# Designing a minibinder for ADP-ribosylation factor-like protein 14

The starting design is a 64-residue minibinder that lays two helices against its target, vertebrate ADP-ribosylation factor-like protein 14. Every structure and binding outcome here is computed, with nothing measured in a laboratory.

Target sequence: MGKVFSKAFGNKEIRILMLGLDNAGKTTILYKLKSGKGVATKSTVPTVGFNVETVSYKSASFSVWDVGGQHKIRSLWRHYYTGTQAIVFVVDCGDRDRVDEARQELSSLLSDSEMRGVSLLVLANKQDAPEAMRPAELQEALGLPRPGEGDSRRWLVQPSCAIMGHGLYEGLVWLADNYQPRPSNVYG

Starting design: QKRKVTRSELAKIHDPAIASVYKEVNEEFPDASDDEKVDIMDRRITEKLKENKRLMRENGYEVQ

On binder helix 1, I18 rests against target H79 and Y80, and D15 forms a salt bridge with target R15. Binder Y22 covers target V48, G49 and F50 and hydrogen-bonds to Y80. On helix 2, V38 and M41 meet target V48 and L76, while D42 lies beside target L76, R78 and H79.

Each round makes replacements in the parent sequence, the best design up to that point.

## Round 1: D39K+D42L

Is D39K+D42L a better, worse or equivalent binder?

Result: A far worse binder, by prediction.

The model cannot place this variant reliably. Both replacements remove negative charge from helix 2. Binder D39 has no steady contact, but D42 makes a salt bridge with target R78 and a hydrogen bond with H79. Leucine's side chain can make neither, a plausible cause, though D39K may contribute.

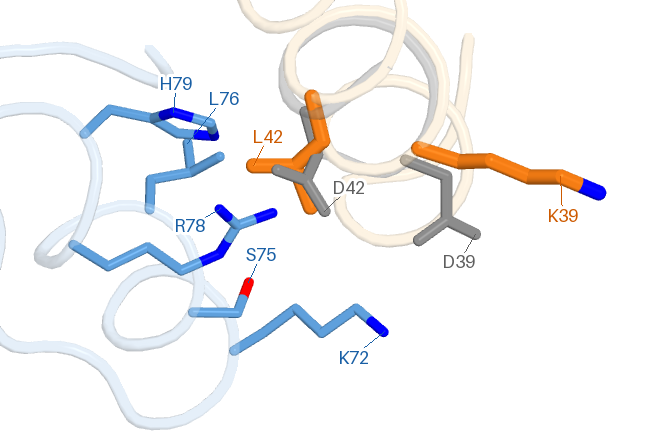
D39K+D42L is laid onto the parent's pose near target K72, L76, R78 and H79, with old side chains gray, new ones orange and target residues blue. Each close-up shows one of several predicted models, with close polar atoms joined by dashes; some don't hold up in repeat predictions, and the text doesn't count them.

## Round 2: H14F

Does H14F hurt binding?

Result: Yes, predicted binding weakens.

Histidine and phenylalanine at this helix 1 position both touch target T82, so the contacts do not explain the loss. Histidine's polar ring may suit the surroundings better.

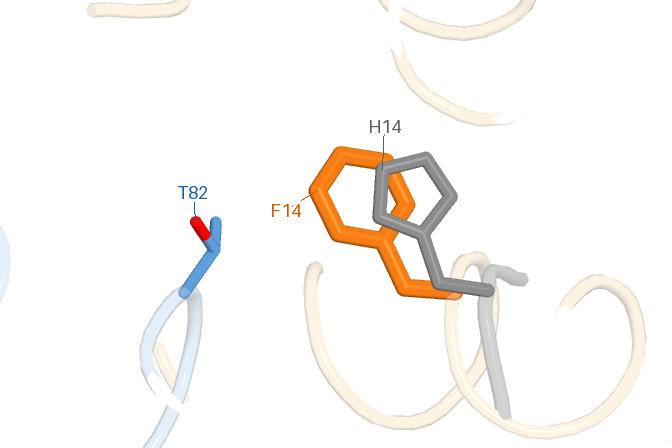
H14F is shown beside target T82.

## Round 3: I18R+M41I

How does I18R+M41I bind compared with the parent sequence?

Result: It is predicted to bind far more tightly and becomes the parent sequence.

On helix 1, R18 keeps isoleucine's contacts with target H79 and Y80 and adds a hydrogen bond to the H79 backbone. Arginine's long stem and polar tip may suit this spot well enough to offset the like charge of nearby target R15. On helix 2, I41 retains methionine's contact with target L76 but loses V48. Neither replacement can be credited alone.

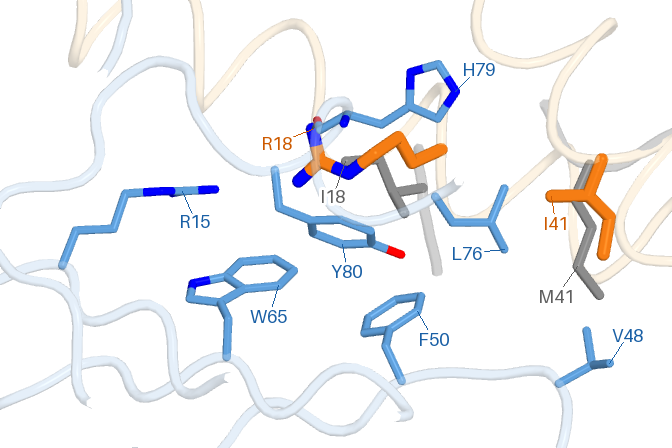
I18R+M41I is shown among target R15, V48, L76, H79 and Y80.

## Round 4: R7D

Does R7D make a better, worse or equivalent binder?

Result: A much worse one, the model predicts.

In the current parent sequence, R7 on helix 1 forms a salt bridge with target E114. The short, negative aspartate touches target T82 instead, and losing the charge pair probably matters. Helix 2 also suffers: binder V38 leaves target V48, and binder T46 loses its hydrogen bond to target R78.

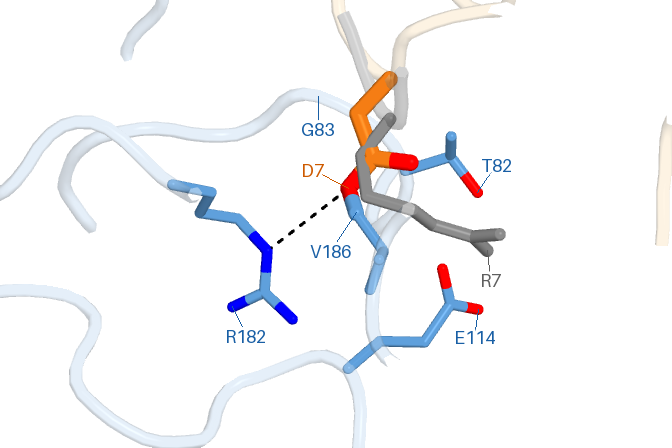
R7D is shown near target T82, G83 and E114.

## Round 5: H14F

Does H14F hurt binding in the current parent sequence?

Result: Yes, predicted binding falls sharply.

Binder H14 touches target T82, whereas the phenylalanine variant has no dependable placement. The reason remains unclear, but this replacement is unfavorable in both backgrounds.

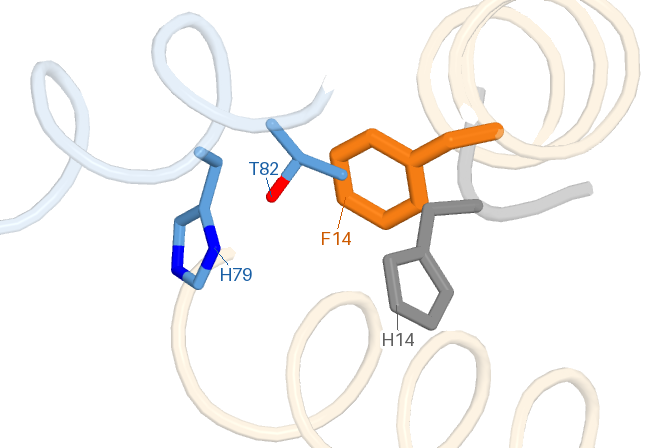
H14F is shown with target H79 and T82.

## Round 6: R7L+R18L

How does R7L+R18L compare with the parent sequence?

Result: It is expected to bind more weakly.

Binder L7 meets target G83 and Q85 in place of the E114 salt bridge. Binder L18 keeps target Y80 but loses H79, including the backbone hydrogen bond. The binder repositions, bringing its V5 against target V186 and Y187 and its L10 against Y187, while its T46 loses the bond to target R78. The new nonpolar contacts apparently fail to repay the lost polar ones.

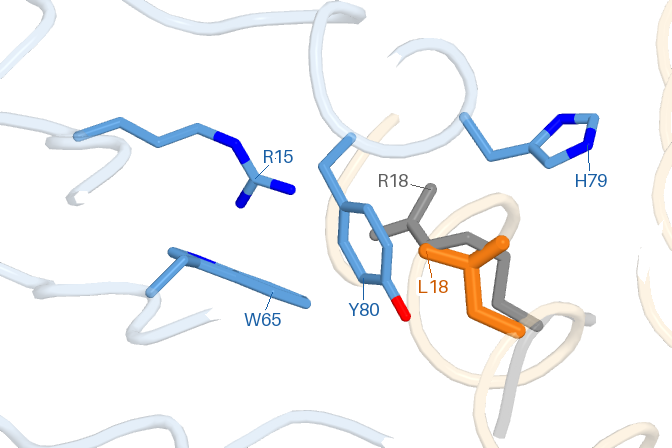
R18L is shown near target R15, W65, H79 and Y80.

## Round 7: R18M+V38I

Is R18M+V38I better, worse or equivalent?

Result: Far worse in predicted binding.

Binder M18 still lies against target H79 and Y80 but lacks arginine's backbone hydrogen bond. On helix 2, the larger I38 adds target I73 to valine's contacts with V48, K72 and L76. The binder settles differently: its R7 gains hydrogen bonds to the backbone of target T84 and E114, while its T46 loses R78. Either the missing polar tip or the added bulk could be responsible.

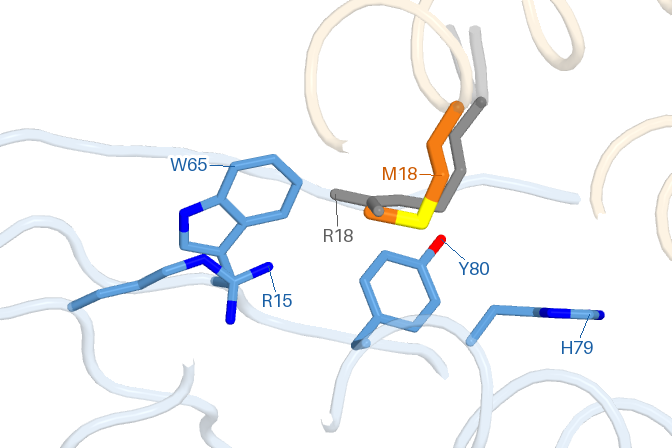
R18M is shown near target R15, W65, H79 and Y80.

## Round 8: R18I+V38Y

Does R18I+V38Y hurt binding?

Result: Yes, severely, according to the prediction.

No reliable bound arrangement emerges. Restoring isoleucine at binder position 18 gives up the side chain that bonds to target H79, and tyrosine may crowd valine's space among target V48, K72 and L76. The starting design docks with I18, which casts some suspicion on V38Y without isolating it.

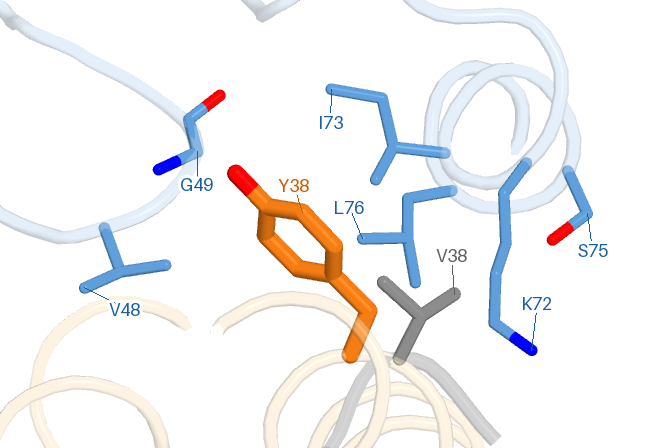
V38Y is shown among target V48, K72, I73 and L76.

## Round 9: A11S+D42M

How does A11S+D42M bind relative to the parent sequence?

Result: Much more weakly, by prediction.

The variant's placement is uncertain. Serine adds a hydroxyl where A11, on helix 1, nestles against target R15 and T82. Methionine, like leucine earlier, cannot reproduce binder D42's polar links to target R78 and H79. This suggests the acid matters, although both tests include another replacement.

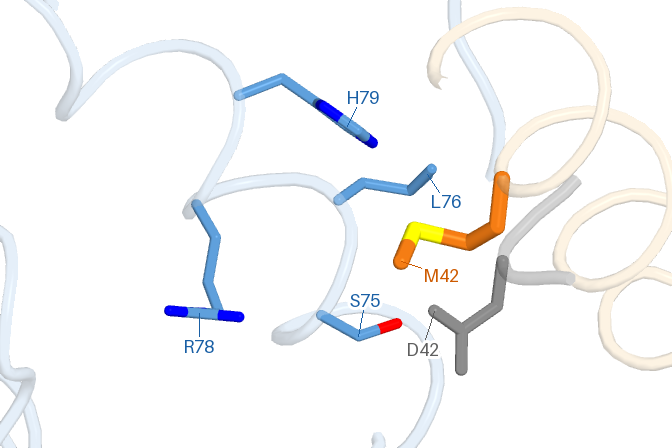
D42M is shown beside target L76, R78 and H79.

## Round 10: E9Q+Y22W

Is E9Q+Y22W a better, worse or equivalent binder?

Result: It is modelled as far worse.

The model finds no convincing way to dock it. Both positions lie on helix 1, where E9 has no steady contact but Y22 touches target G49 and F50 and hydrogen-bonds to Y80. Tryptophan is bulkier and lacks the hydroxyl, making it the likelier culprit.

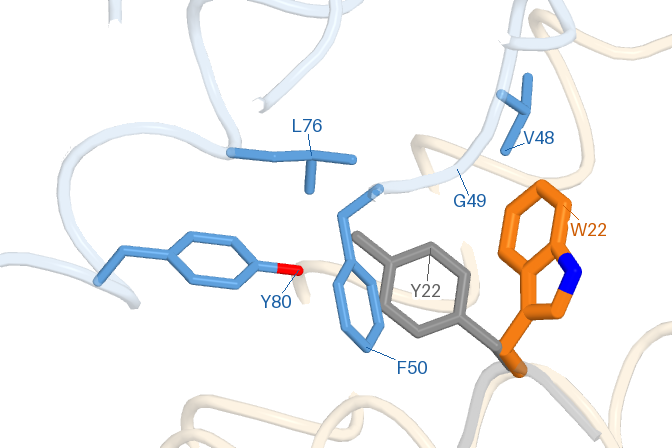
Y22W is laid onto the parent's pose near target V48, G49, F50 and Y80.

## Round 11: S8L+E9D

Does S8L+E9D hurt binding?

Result: Yes, the predicted loss is large.

On helix 1, S8 only grazes target G83 and E9 has no lasting partner, yet the variant cannot be placed with confidence. These contacts explain little. Leucine's bulk or aspartate's weaker preference for helices might contribute.

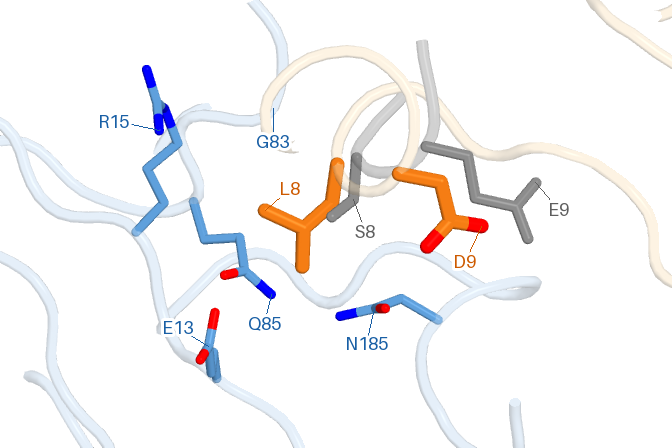
S8L+E9D is shown near target R15, G83 and Q85.

## Round 12: I13V

How does I13V compare with the parent sequence?

Result: It is predicted to bind far more weakly.

Neither side chain at this helix 1 position makes steady contact with the target, so the interface offers no explanation. The smaller valine may support the binder's own fold less well.

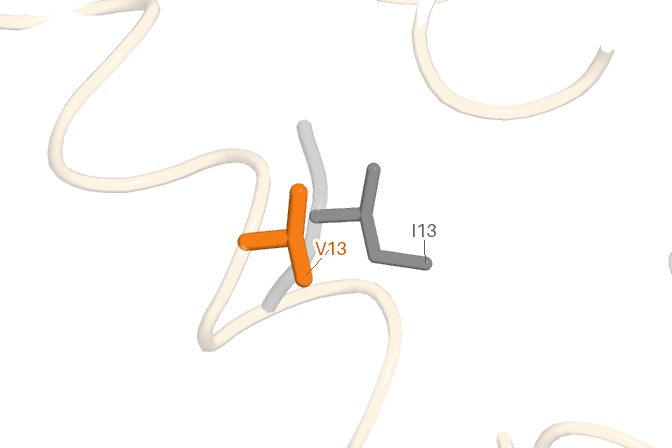
I13V is shown with no target residue close enough to draw.

## Round 13: A11V+D34S

Is A11V+D34S better, worse or equivalent?

Result: Much worse in computed binding.

Binder V11 keeps alanine's contact with target R15 but loses T82. On helix 2, D34 hydrogen-bonds to target T47 and rests against T47 and V48, whereas serine merely brushes V48. The binder moves: its R7 trades target E114 for G83 and Q85, its Y22 trades G49 for P46, and its V38 loses V48. Added bulk, the lost hydrogen bond or both may unseat it.

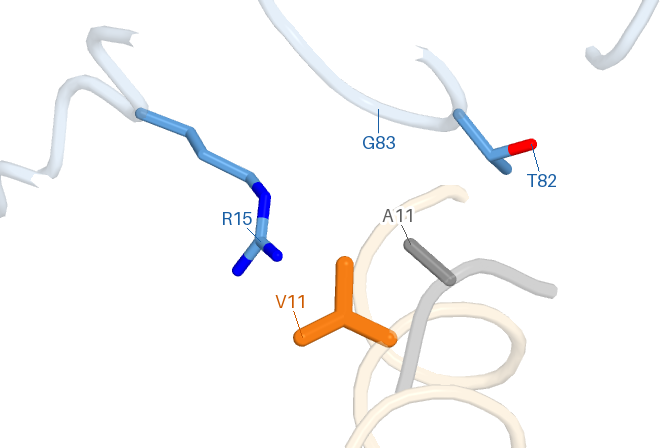
A11V is shown near target R15, T82 and G83.

## Round 14: L49F

Does L49F hurt binding?

Result: No, it improves predicted binding, and the variant becomes the parent sequence.

On helix 2, leucine scarcely reaches target H79, while phenylalanine sits against it. The broader aromatic ring probably covers the histidine better, even though binder R18 gives up its packing against H79.

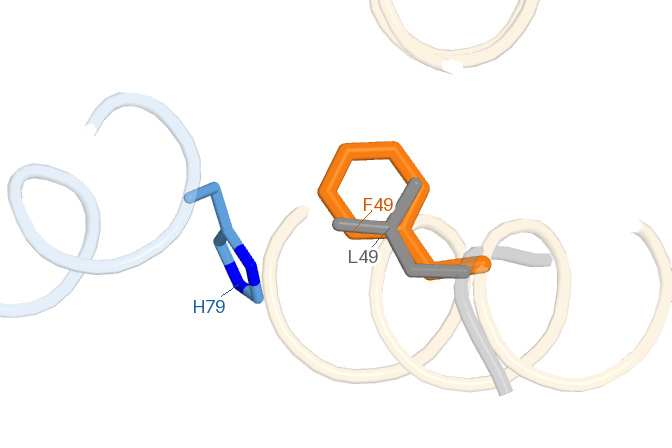
L49F is shown beside target H79.

## Round 15: Y22I+F49I

How does Y22I+F49I bind compared with the parent sequence?

Result: Far more weakly, the model predicts.

Binder I22 keeps target G49 and F50 but loses V48 and the Y80 hydrogen bond. Binder I49 has no steady contact where phenylalanine meets target H79. Binder R18 regains its packing against H79 and binder R7 bonds to the target E114 backbone, but binder T46 loses target R78. Both rings seem useful, though their shares cannot be separated here.

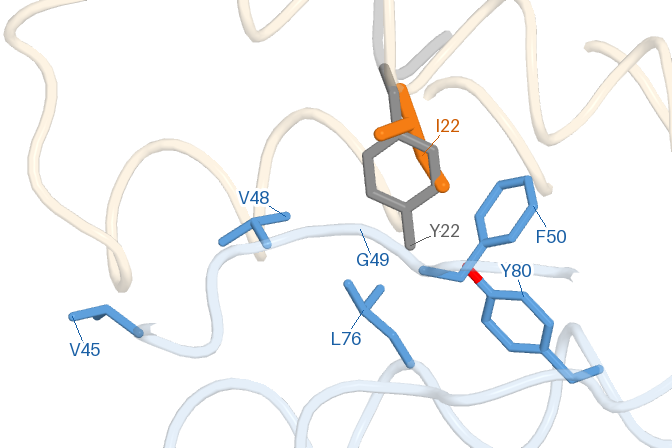
Y22I is shown near target V48, G49, F50 and Y80.

## Round 16: V38A+I41V

Is V38A+I41V a better, worse or equivalent binder?

Result: A far worse binder, by prediction.

In the parent sequence, both helix 2 residues lie against target V48 and L76. Shrinking them together may leave this hydrophobic patch underfilled, and the model gives no trustworthy placement.

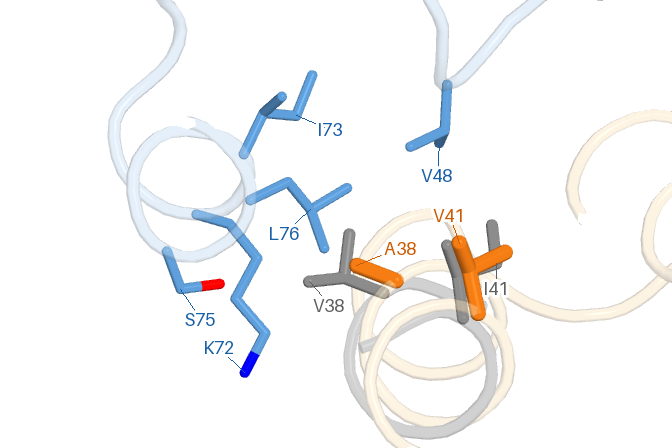
V38A+I41V is laid onto the parent's pose near target V48, K72 and L76.

## The final design

The best design carries I18R+M41I+L49F. It has a confidently modelled interface and is predicted to bind far better than the starting design.

Final sequence: QKRKVTRSELAKIHDPARASVYKEVNEEFPDASDDEKVDIIDRRITEKFKENKRLMRENGYEVQ

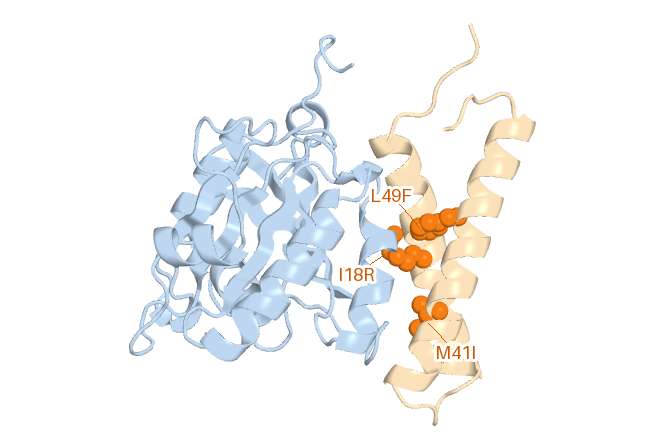
The final complex shows the target in pale blue, the binder in pale orange and the side chains of I18R+M41I+L49F as orange spheres.

## What this target wants

The predictions favor a closely fitted hydrophobic center. Binder V38 and I41 cover target V48 and L76, while binder Y22 spans target V48, G49 and F50 and hydrogen-bonds to Y80. Target H79 appears to welcome an aromatic ring at binder position 49, alongside binder I45.

Around this center, they favor matched polar partners. Binder R7 pairs with target E114, D15 with target R15, and D34 with target T47. Binder R18 reaches the target H79 backbone, D42 engages target R78 and H79, and T46 bonds to target R78.

They disfavor R7D, H14F and even I13V, away from the interface. With less certainty, since the evidence comes from paired replacements, they also argue against nonpolar side chains at binder positions 18 and 42, resizing V38, and replacing A11, Y22 or D34.